# Designing a minibinder against a LysR-type helix-turn-helix domain

How does a small protein grip a surface built mostly from helices and nonpolar side chains? Such a surface has to be matched in shape, while any polar groups buried along the way need partners to replace the water they lose. This is the problem posed by our target, an HTH lysR-type domain-containing protein from Micrococcales. The structures and outcomes that follow are all computational: a prediction, not an assay, decides how each variant fares.

Target sequence: MHITAVQLMTLVAVADLGSMIAAARSLGYAPSTISAHISAVERHVGTPVVARTADGTRLTPAGRQAVAVARMIVGLYDYLDDLDVTASSRL

Starting binder, 93 residues: KKKRIIKKLFEILIEFGLLLLSINGSKYSEEAEDIFSEVRDEVRKKGEINIELVEKAMEIIKKVMEEEGGEKRKELKHLYDKLDDLVEEIKEQ

Backbone model:
């Protein structure tokens, strides 16, 4: 099973916004899609990355580490997409 | 030509990040983020690869290799070798 950039972007949005519902609104996904993406990340990591709180959603200790790597991966993908678009339109 | 080398570098770093997520998600994740962000930022700012930063990334991979065995160690070795080959290619230019 391979994790996708979209799934990692979802984890980062949940972390930044502190809420799966806010992440769903921000990304334009159904809440069930957000939950599925987080579950896929948790299967890849091997342990829960989020926990529910009275105020929303918090990262577990493993989640903090996963978010650090997720931000890096998403940032690298974003740069690669910019290179591909520029090459296509400027050739 | 330079864009191809940058693309290859970032693909290798993405592969390492994905592998690191699956290993233990912990000890080296923040160090890797720091170094890999510096690699990306230098490329974004200058359009060039800073070999010293890539060599620091290779050191992180080596540290993770020393704690892993079996298939994961082989995968990490493969990524390390790819980066080493890429560094040699950059030095020849």
């Amino acid at each position: 099973m391979h994790i996708t950039a979209v799934q990692l972007m979802t984890l980062v949005a949940v972390a930044d916004l502190g809420s799966m519902i806010a992440a769903a609104r921000s990304l334009g996904y159904a809440p069930s899609t957000i939950s599925a993406h987080i579950s896929a990340v948790e299967r890849h990591v091997g342990t829960p990355v989020v926990a529910r709180t009275a105020d929303g959603t918090r990262l577990t200790p493993a989640g903090r580490q996963a978010v650090a790597v997720a931000r890096m991966i998403v940032g690298l993908y974003d740069y690669l997409d910019d290179l591909d678009v520029t090459a296509s339109s400027r050739l | 030509k330079k864009k191809r080398i940058i693309k290859k570098l970032f693909e290798i770093l993405i592969e390492f990040g994905l592998l690191l997520l699956s290993i233990n998600g912990s000890k080296y994740s923040e160090e890797a983020e720091d170094i890999f962000s510096e690699v990306r930022d230098e490329v974004r700012k200058k359009g060039e690869i800073n070999i010293e930063l890539v060599e620091k990334a290779m050191e992180i991979i080596k540290k993770v290799m020393e704690e892993e065995g079996g298939e994961k160690r082989k995968e990490l070795k493969h990524l390390y070798d790819k980066l080493d080959d890429l560094v040699e290619e950059i030095k020849e230019q």

The binder meets the target through its first two helices. Helix 1 lies along the target's helical stretch from Ala66 to Leu83 and also reaches Ile3 and His44. Helix 2 runs alongside, from the target's Gln65 to Tyr79. Each variant makes one substitution in the running best and is compared with it.

## Helix 1 and the target's nonpolar face

L21A trims a binder leucine that rests against the target's His44, Ala66 and Val69. Predicted binding is about the same, so the starting design remains the running best. The binder shifts: Ala21 meets the target's Val45, Ala62 and Gln65, while the binder's Phe10 trades Tyr79 and Leu80 for Met72 and Gly75. The new pose may compensate for the smaller side chain, so we cannot conclude that the leucine contributes nothing.

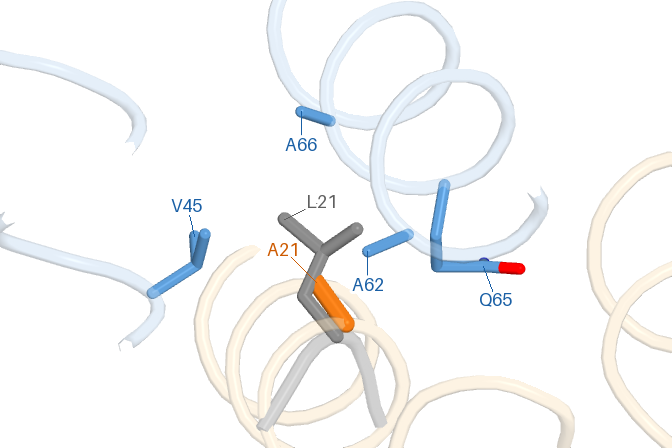
L21A, with the old binder laid onto the new pose: the old side chain is gray, the new one orange, and the target's Val45, Ala62, Gln65 and Ala66 blue. Only one of the repeated predictions is pictured each time, with dashes for its possible hydrogen bonds; the text follows the consensus of the predictions, so the two can differ.

G17M puts a long side chain where the binder's glycine only grazes the target's Val69, Met72 and Ile73. The variant is predicted to bind worse and is set aside. Met17 does lie against all of those residues, but added contact need not mean better fit. The helices probably approach too closely here to house it comfortably.

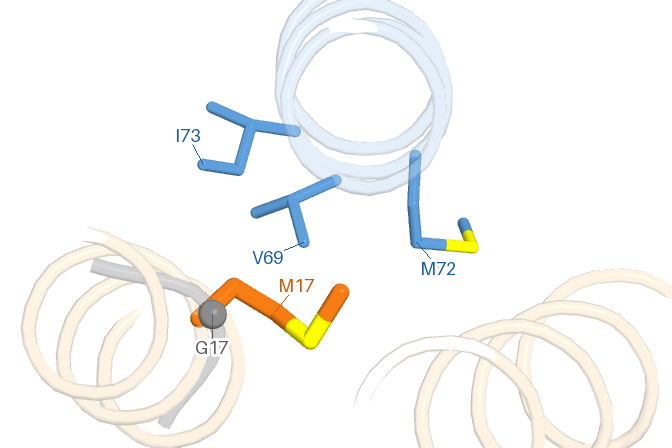
G17M beside the target's Val69, Met72 and Ile73.

L18K replaces a binder leucine that touches the target's Ile3 and Ile73 and hydrogen-bonds through its backbone to His44. This design is predicted to bind better and becomes the running best. Lys18 keeps the His44 bond and the Ile3 contact, and adds hydrogen bonds to Tyr77 and the backbone of Ile3. Lysine likely suits the spot because its hydrocarbon stem can pack while its amino group reaches polar partners.

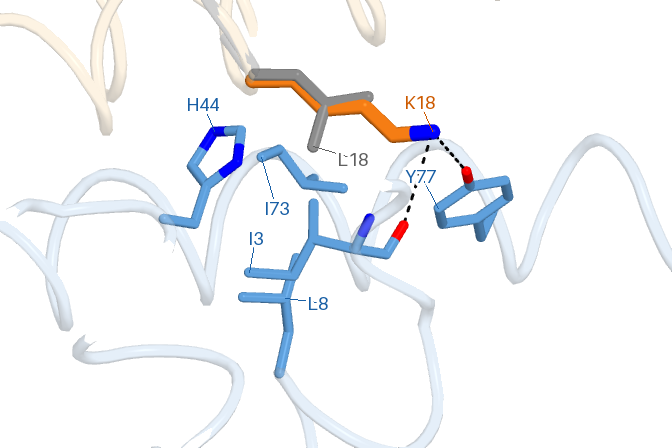
L18K with the target's Ile3, Leu8, His44, Ile73 and Tyr77.

F10I removes the binder's aromatic ring from among the target's Leu76, Tyr79 and Leu80. The prediction hardly moves, and Phe10 stays. Ile10 reaches the same residues, and the binder's Lys18 now also leans on Tyr77. This patch seems to accept either an aliphatic or an aromatic side chain.

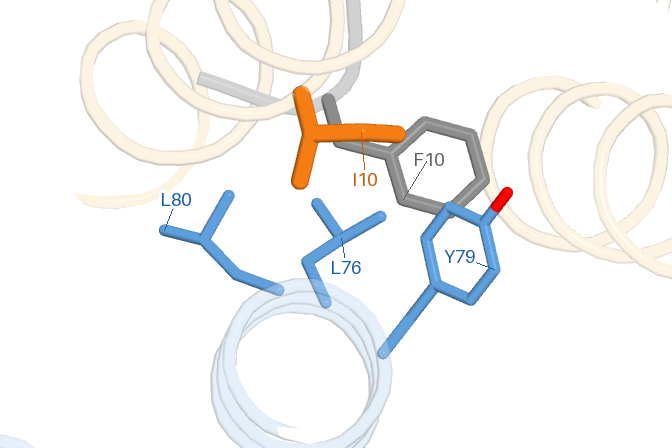
F10I against the target's Leu76, Tyr79 and Leu80.

I14L exchanges the binder's isoleucine, which sits on the target's Leu76 and Tyr77, for its isomer. The variant is predicted to bind far worse and is dropped. Leu14 retains those neighbours and touches Ile73, and the binder's Ser29 picks up Gln65, but Lys18 loses its packing against Ile3. Moving the branch one carbon outward may disturb a snug fit, although the contacts alone do not explain so large a loss.

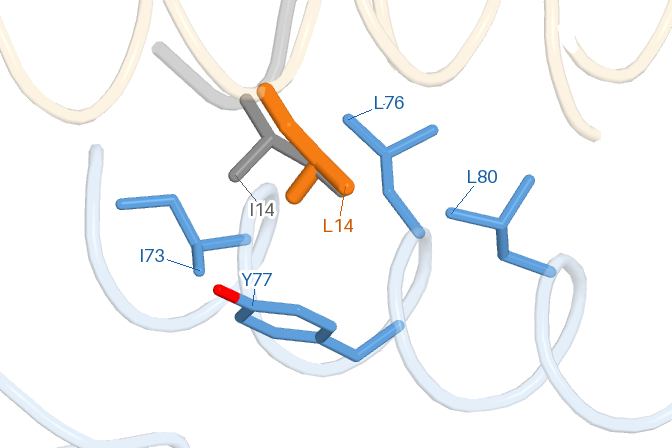
I14L among the target's Ile73, Leu76, Tyr77 and Leu80.

G17T returns to the binder glycine that skims the target's Val69, Met72 and Ile73. With threonine, the design is predicted to bind far worse, so the glycine is kept. Thr17 presses on Met72 and Ile73. Elsewhere the binder's Ile6 gains Leu83, but Leu20 loses Val69 and Glu33 loses Ala68. Threonine branches right beside the backbone and, unlike methionine, cannot bend its bulk away, so it may wedge the helices apart.

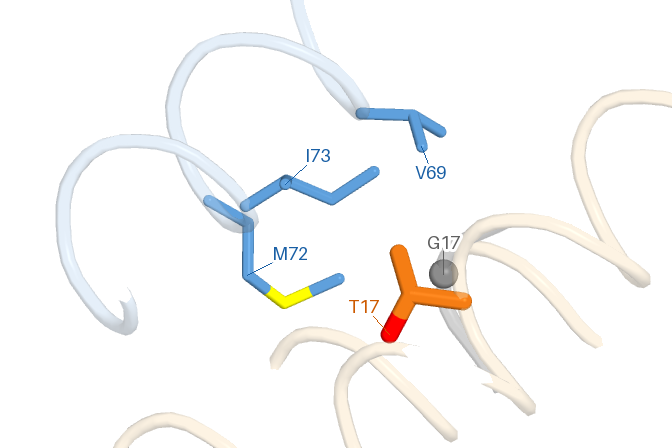
G17T facing the target's Val69, Met72 and Ile73.

## Helix 2 and its neighbours on helix 1

V43A shortens a valine on binder helix 2 that contacts the target's Tyr79. There is no appreciable change in predicted binding, and the running best stands. Ala43 still touches Tyr79 and forms a backbone hydrogen bond with it, while the binder's Glu33 loses Ala68. Valine's extra methyl groups appear dispensable.

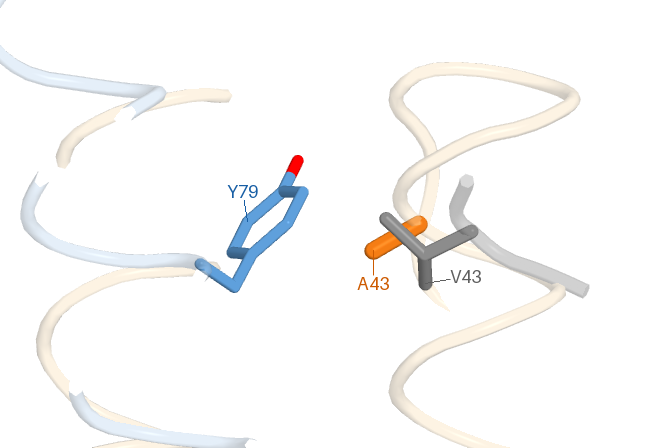
V43A next to the target's Tyr79.

E33V takes away a binder glutamate lying against the target's Ala68 and Met72. The result is predicted to bind better, and the running best now carries L18K/E33V. Val33 nestles against Val69 and Met72, while the binder's Arg40 gains Leu76 and Leu20 loses Val69. A carboxylate is costly to shield from water without a partner, so a compact hydrocarbon probably suits this nonpolar patch better.

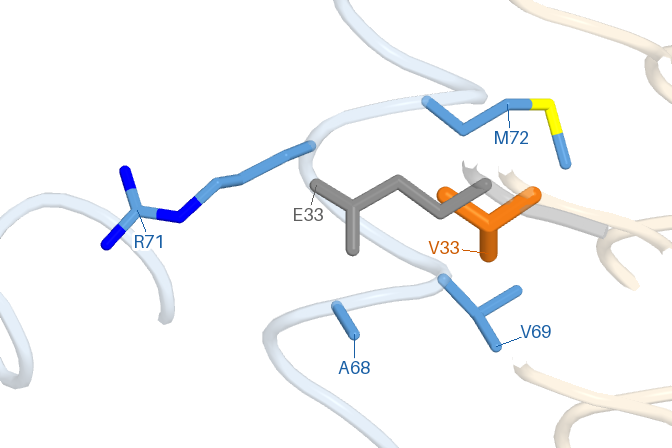
E33V with the target's Ala68, Val69, Arg71 and Met72.

K18W alters the binder lysine, which at this stage packs against the target's Met1, Ile3 and Tyr77 and hydrogen-bonds to Tyr77 and the Ile3 backbone. Tryptophan is predicted to bind worse, and Lys18 is retained. Trp18 spreads over Ile3, Thr4, Leu8 and Ile73 and keeps the backbone bond to His44, but the lysine's side-chain hydrogen bonds are gone. Their loss apparently outweighs the new packing, a restored contact between the binder's Leu20 and Val69, and a salt bridge from its Lys7 to the target's Asp84.

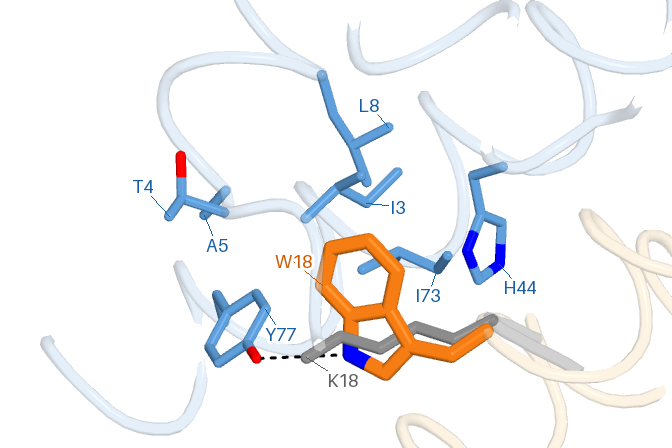
K18W surrounded by the target's Ile3, Thr4, Ala5, Leu8, His44, Ile73 and Tyr77.

V43A is now tested in the L18K/E33V background, where the binder's valine only brushes the target's Tyr79. Again predicted binding is essentially unchanged, and the substitution is not adopted. Ala43 packs and hydrogen-bonds with Tyr79 as before, the binder's Ile6 also reaches that ring, and Lys7 pairs with the target's Asp84. Agreement across both backgrounds suggests that position 43 is peripheral.

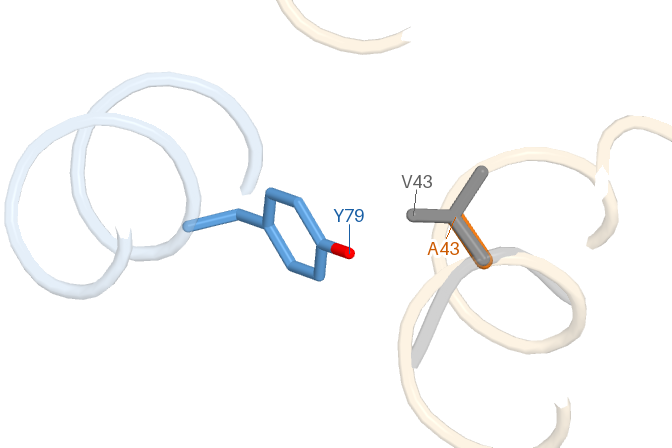
V43A in the L18K/E33V background, near the target's Tyr79.

R40F swaps a binder arginine resting on the target's Leu76 for an aromatic residue. The two designs come out about level in predicted binding, so Arg40 stays. Phe40 covers Met72, Gly75, Leu76 and Tyr79, and the salt bridge between the binder's Lys7 and Asp84 appears, but the binder's Val33 loses Met72. The ring may simply gain in one place what its neighbour gives up in another.

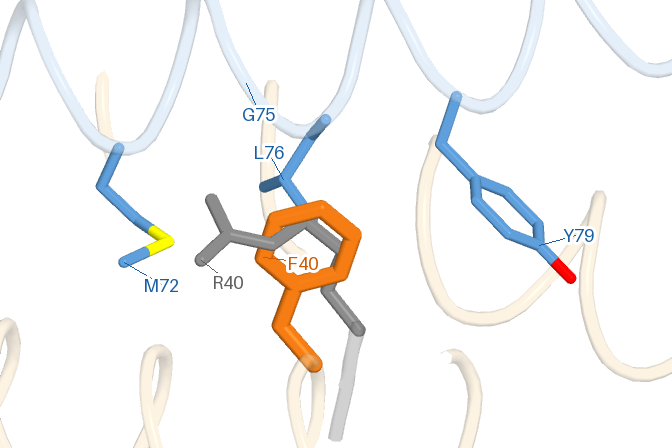
R40F over the target's Met72, Gly75, Leu76 and Tyr79.

K3R changes the lysine near the start of binder helix 1, which lies against the target's Leu83 and Ala87. It makes little difference to the prediction and is not carried forward. Arg3 touches the same residues. Both side chains offer a long stem with a positive tip, which probably makes them interchangeable at this edge.

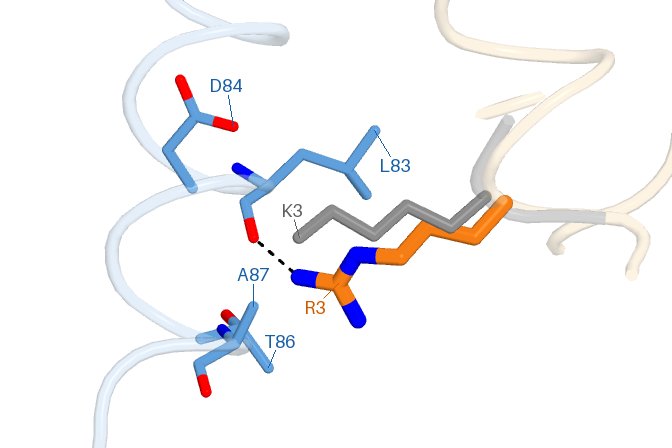
K3R alongside the target's Leu83, Asp84, Thr86 and Ala87.

V33F enlarges the binder valine seated on the target's Val69 and Met72. The variant is predicted to bind worse, leaving Val33 in place. Phe33 keeps Met72 but meets Arg71 instead of Val69, and the salt bridge from the binder's Lys7 to Asp84 recurs without rescuing it. Being nonpolar is evidently not enough: the ring seems too large for the space that valine fills.

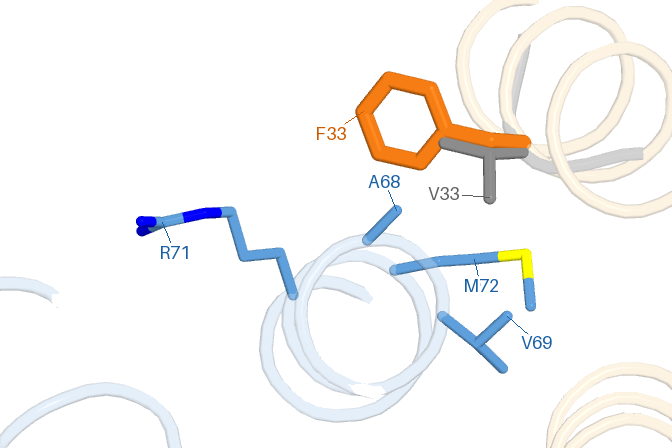
V33F with the target's Ala68, Val69, Arg71 and Met72.

## The helix 1 contact face and the outer helices

G17S gives a small polar side chain to the binder glycine that lightly contacts the target's Val69, Met72 and Ile73. Predicted binding holds steady, and Gly17 remains. Ser17 settles against Ile73. Serine differs from threonine by just a methyl group, so the earlier penalties at this position likely arise from bulk and branching rather than polarity or a strict need for glycine.

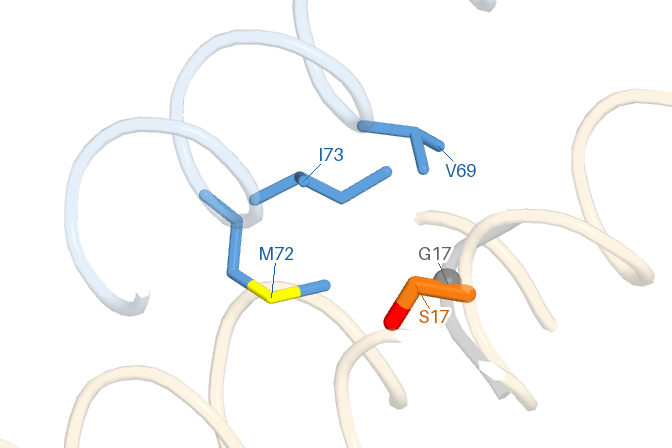
G17S opposite the target's Val69, Met72 and Ile73.

L53K introduces a charge on binder helix 3, at a leucine with no persistent contact with the target. The variant is predicted to bind about as well as the running best, which is kept. Lys53 makes no lasting contact either, so the result is unsurprising, though it tells us little about the stability of the binder's own fold.

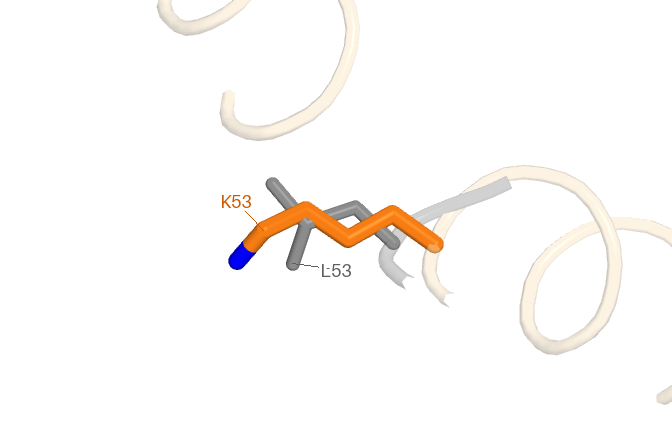
L53K, with no target residue close enough to be drawn.

L19V shortens a binder leucine that leans on the target's Met1. The predicted effect is negligible, and Leu19 stays. Val19 scarcely reaches the methionine. Chain ends are often mobile, which may be why weakening this contact costs so little.

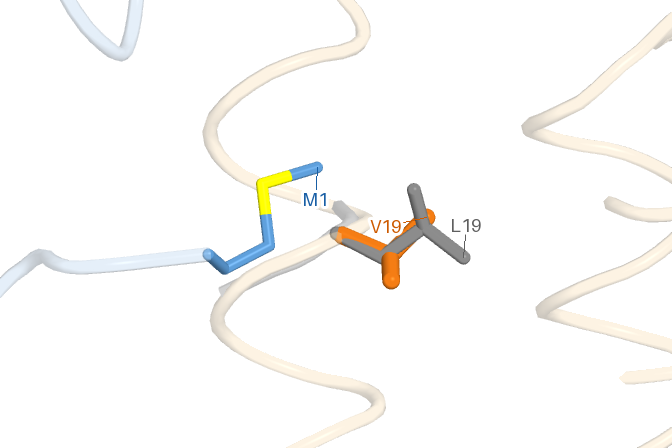
L19V near the target's Met1.

E88K reverses a charge on binder helix 4, where the glutamate has no regular partner on the target. Binding is predicted to be much the same, and the substitution is left out. Lys88 also stays clear of the target, so the sign of this remote charge appears unimportant.

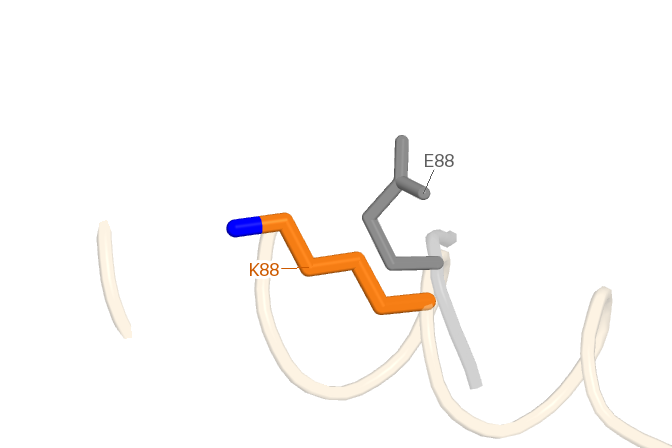
E88K, with no target residue near enough to show.

K18M replaces the binder lysine that contacts the target's Met1, Ile3 and Tyr77 and hydrogen-bonds to Tyr77 and the Ile3 backbone. This variant is predicted to bind worse, so the lysine stays. Met18 touches Ile3, Leu8 and Ile73 and preserves the backbone bond to His44, while the binder's Lys7 again pairs with Asp84. Methionine is a useful comparison because it is long and flexible like lysine but lacks the amino group. Together with leucine and tryptophan, it points to that group's hydrogen bonds as the likely source of lysine's advantage.

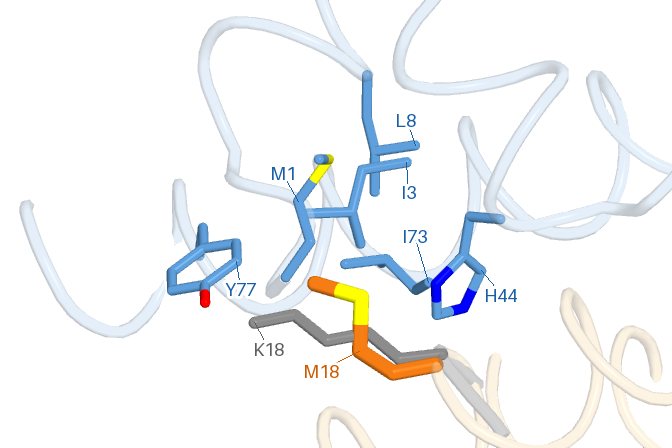
K18M among the target's Met1, Ile3, Leu8, His44, Ile73 and Tyr77.

## The whole interface

The best design overall is L18K/E33V. It is predicted to bind far better than the starting design, and its modelled interface is a confident one.

Final sequence: KKKRIIKKLFEILIEFGKLLLSINGSKYSEEAVDIFSEVRDEVRKKGEINIELVEKAMEIIKKVMEEEGGEKRKELKHLYDKLDDLVEEIKEQ

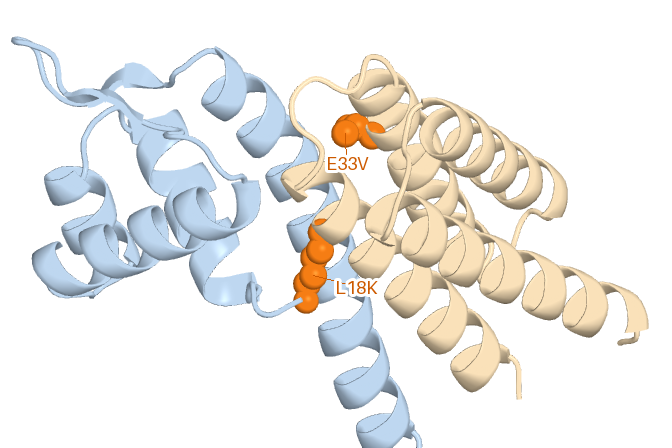
The final complex, with the target pale blue, the binder pale orange and the side chains changed by L18K/E33V as orange spheres.

What does this target want from a binder? The predictions favor a closely fitted nonpolar core with well-placed polar groups at its rim. Binder position 10 can be phenylalanine or isoleucine against the target's Leu76, Tyr79 and Leu80, whereas position 14, against Ile73, Leu76 and Tyr77, strongly prefers isoleucine to leucine. Position 17 should stay tiny, as glycine or serine. Position 33 does best with a compact nonpolar valine on the target's Val69 and Met72. At position 18, the predictions favor lysine, which can hydrogen-bond to the target's Tyr77 and Ile3 backbone.

Supporting contacts come from the binder's Leu21, which packs among the target's Leu8, His44, Ala66, Val69 and Ile73, and from Gly25, Ser26 and Ser29, which hydrogen-bond to the target's Gln65. Binder positions 3, 19, 21, 40, 43, 53 and 88 tolerate the substitutions tried, without a predicted gain.

The choices to avoid, by these predictions, are leucine at 14, bulk or branching at 17, a hydrophobic replacement for Lys18, and glutamate or a large ring at 33. Extra contact is a poor guide by itself: even the salt bridge between the binder's Lys7 and the target's Asp84 turns up in variants predicted to bind no better, or worse.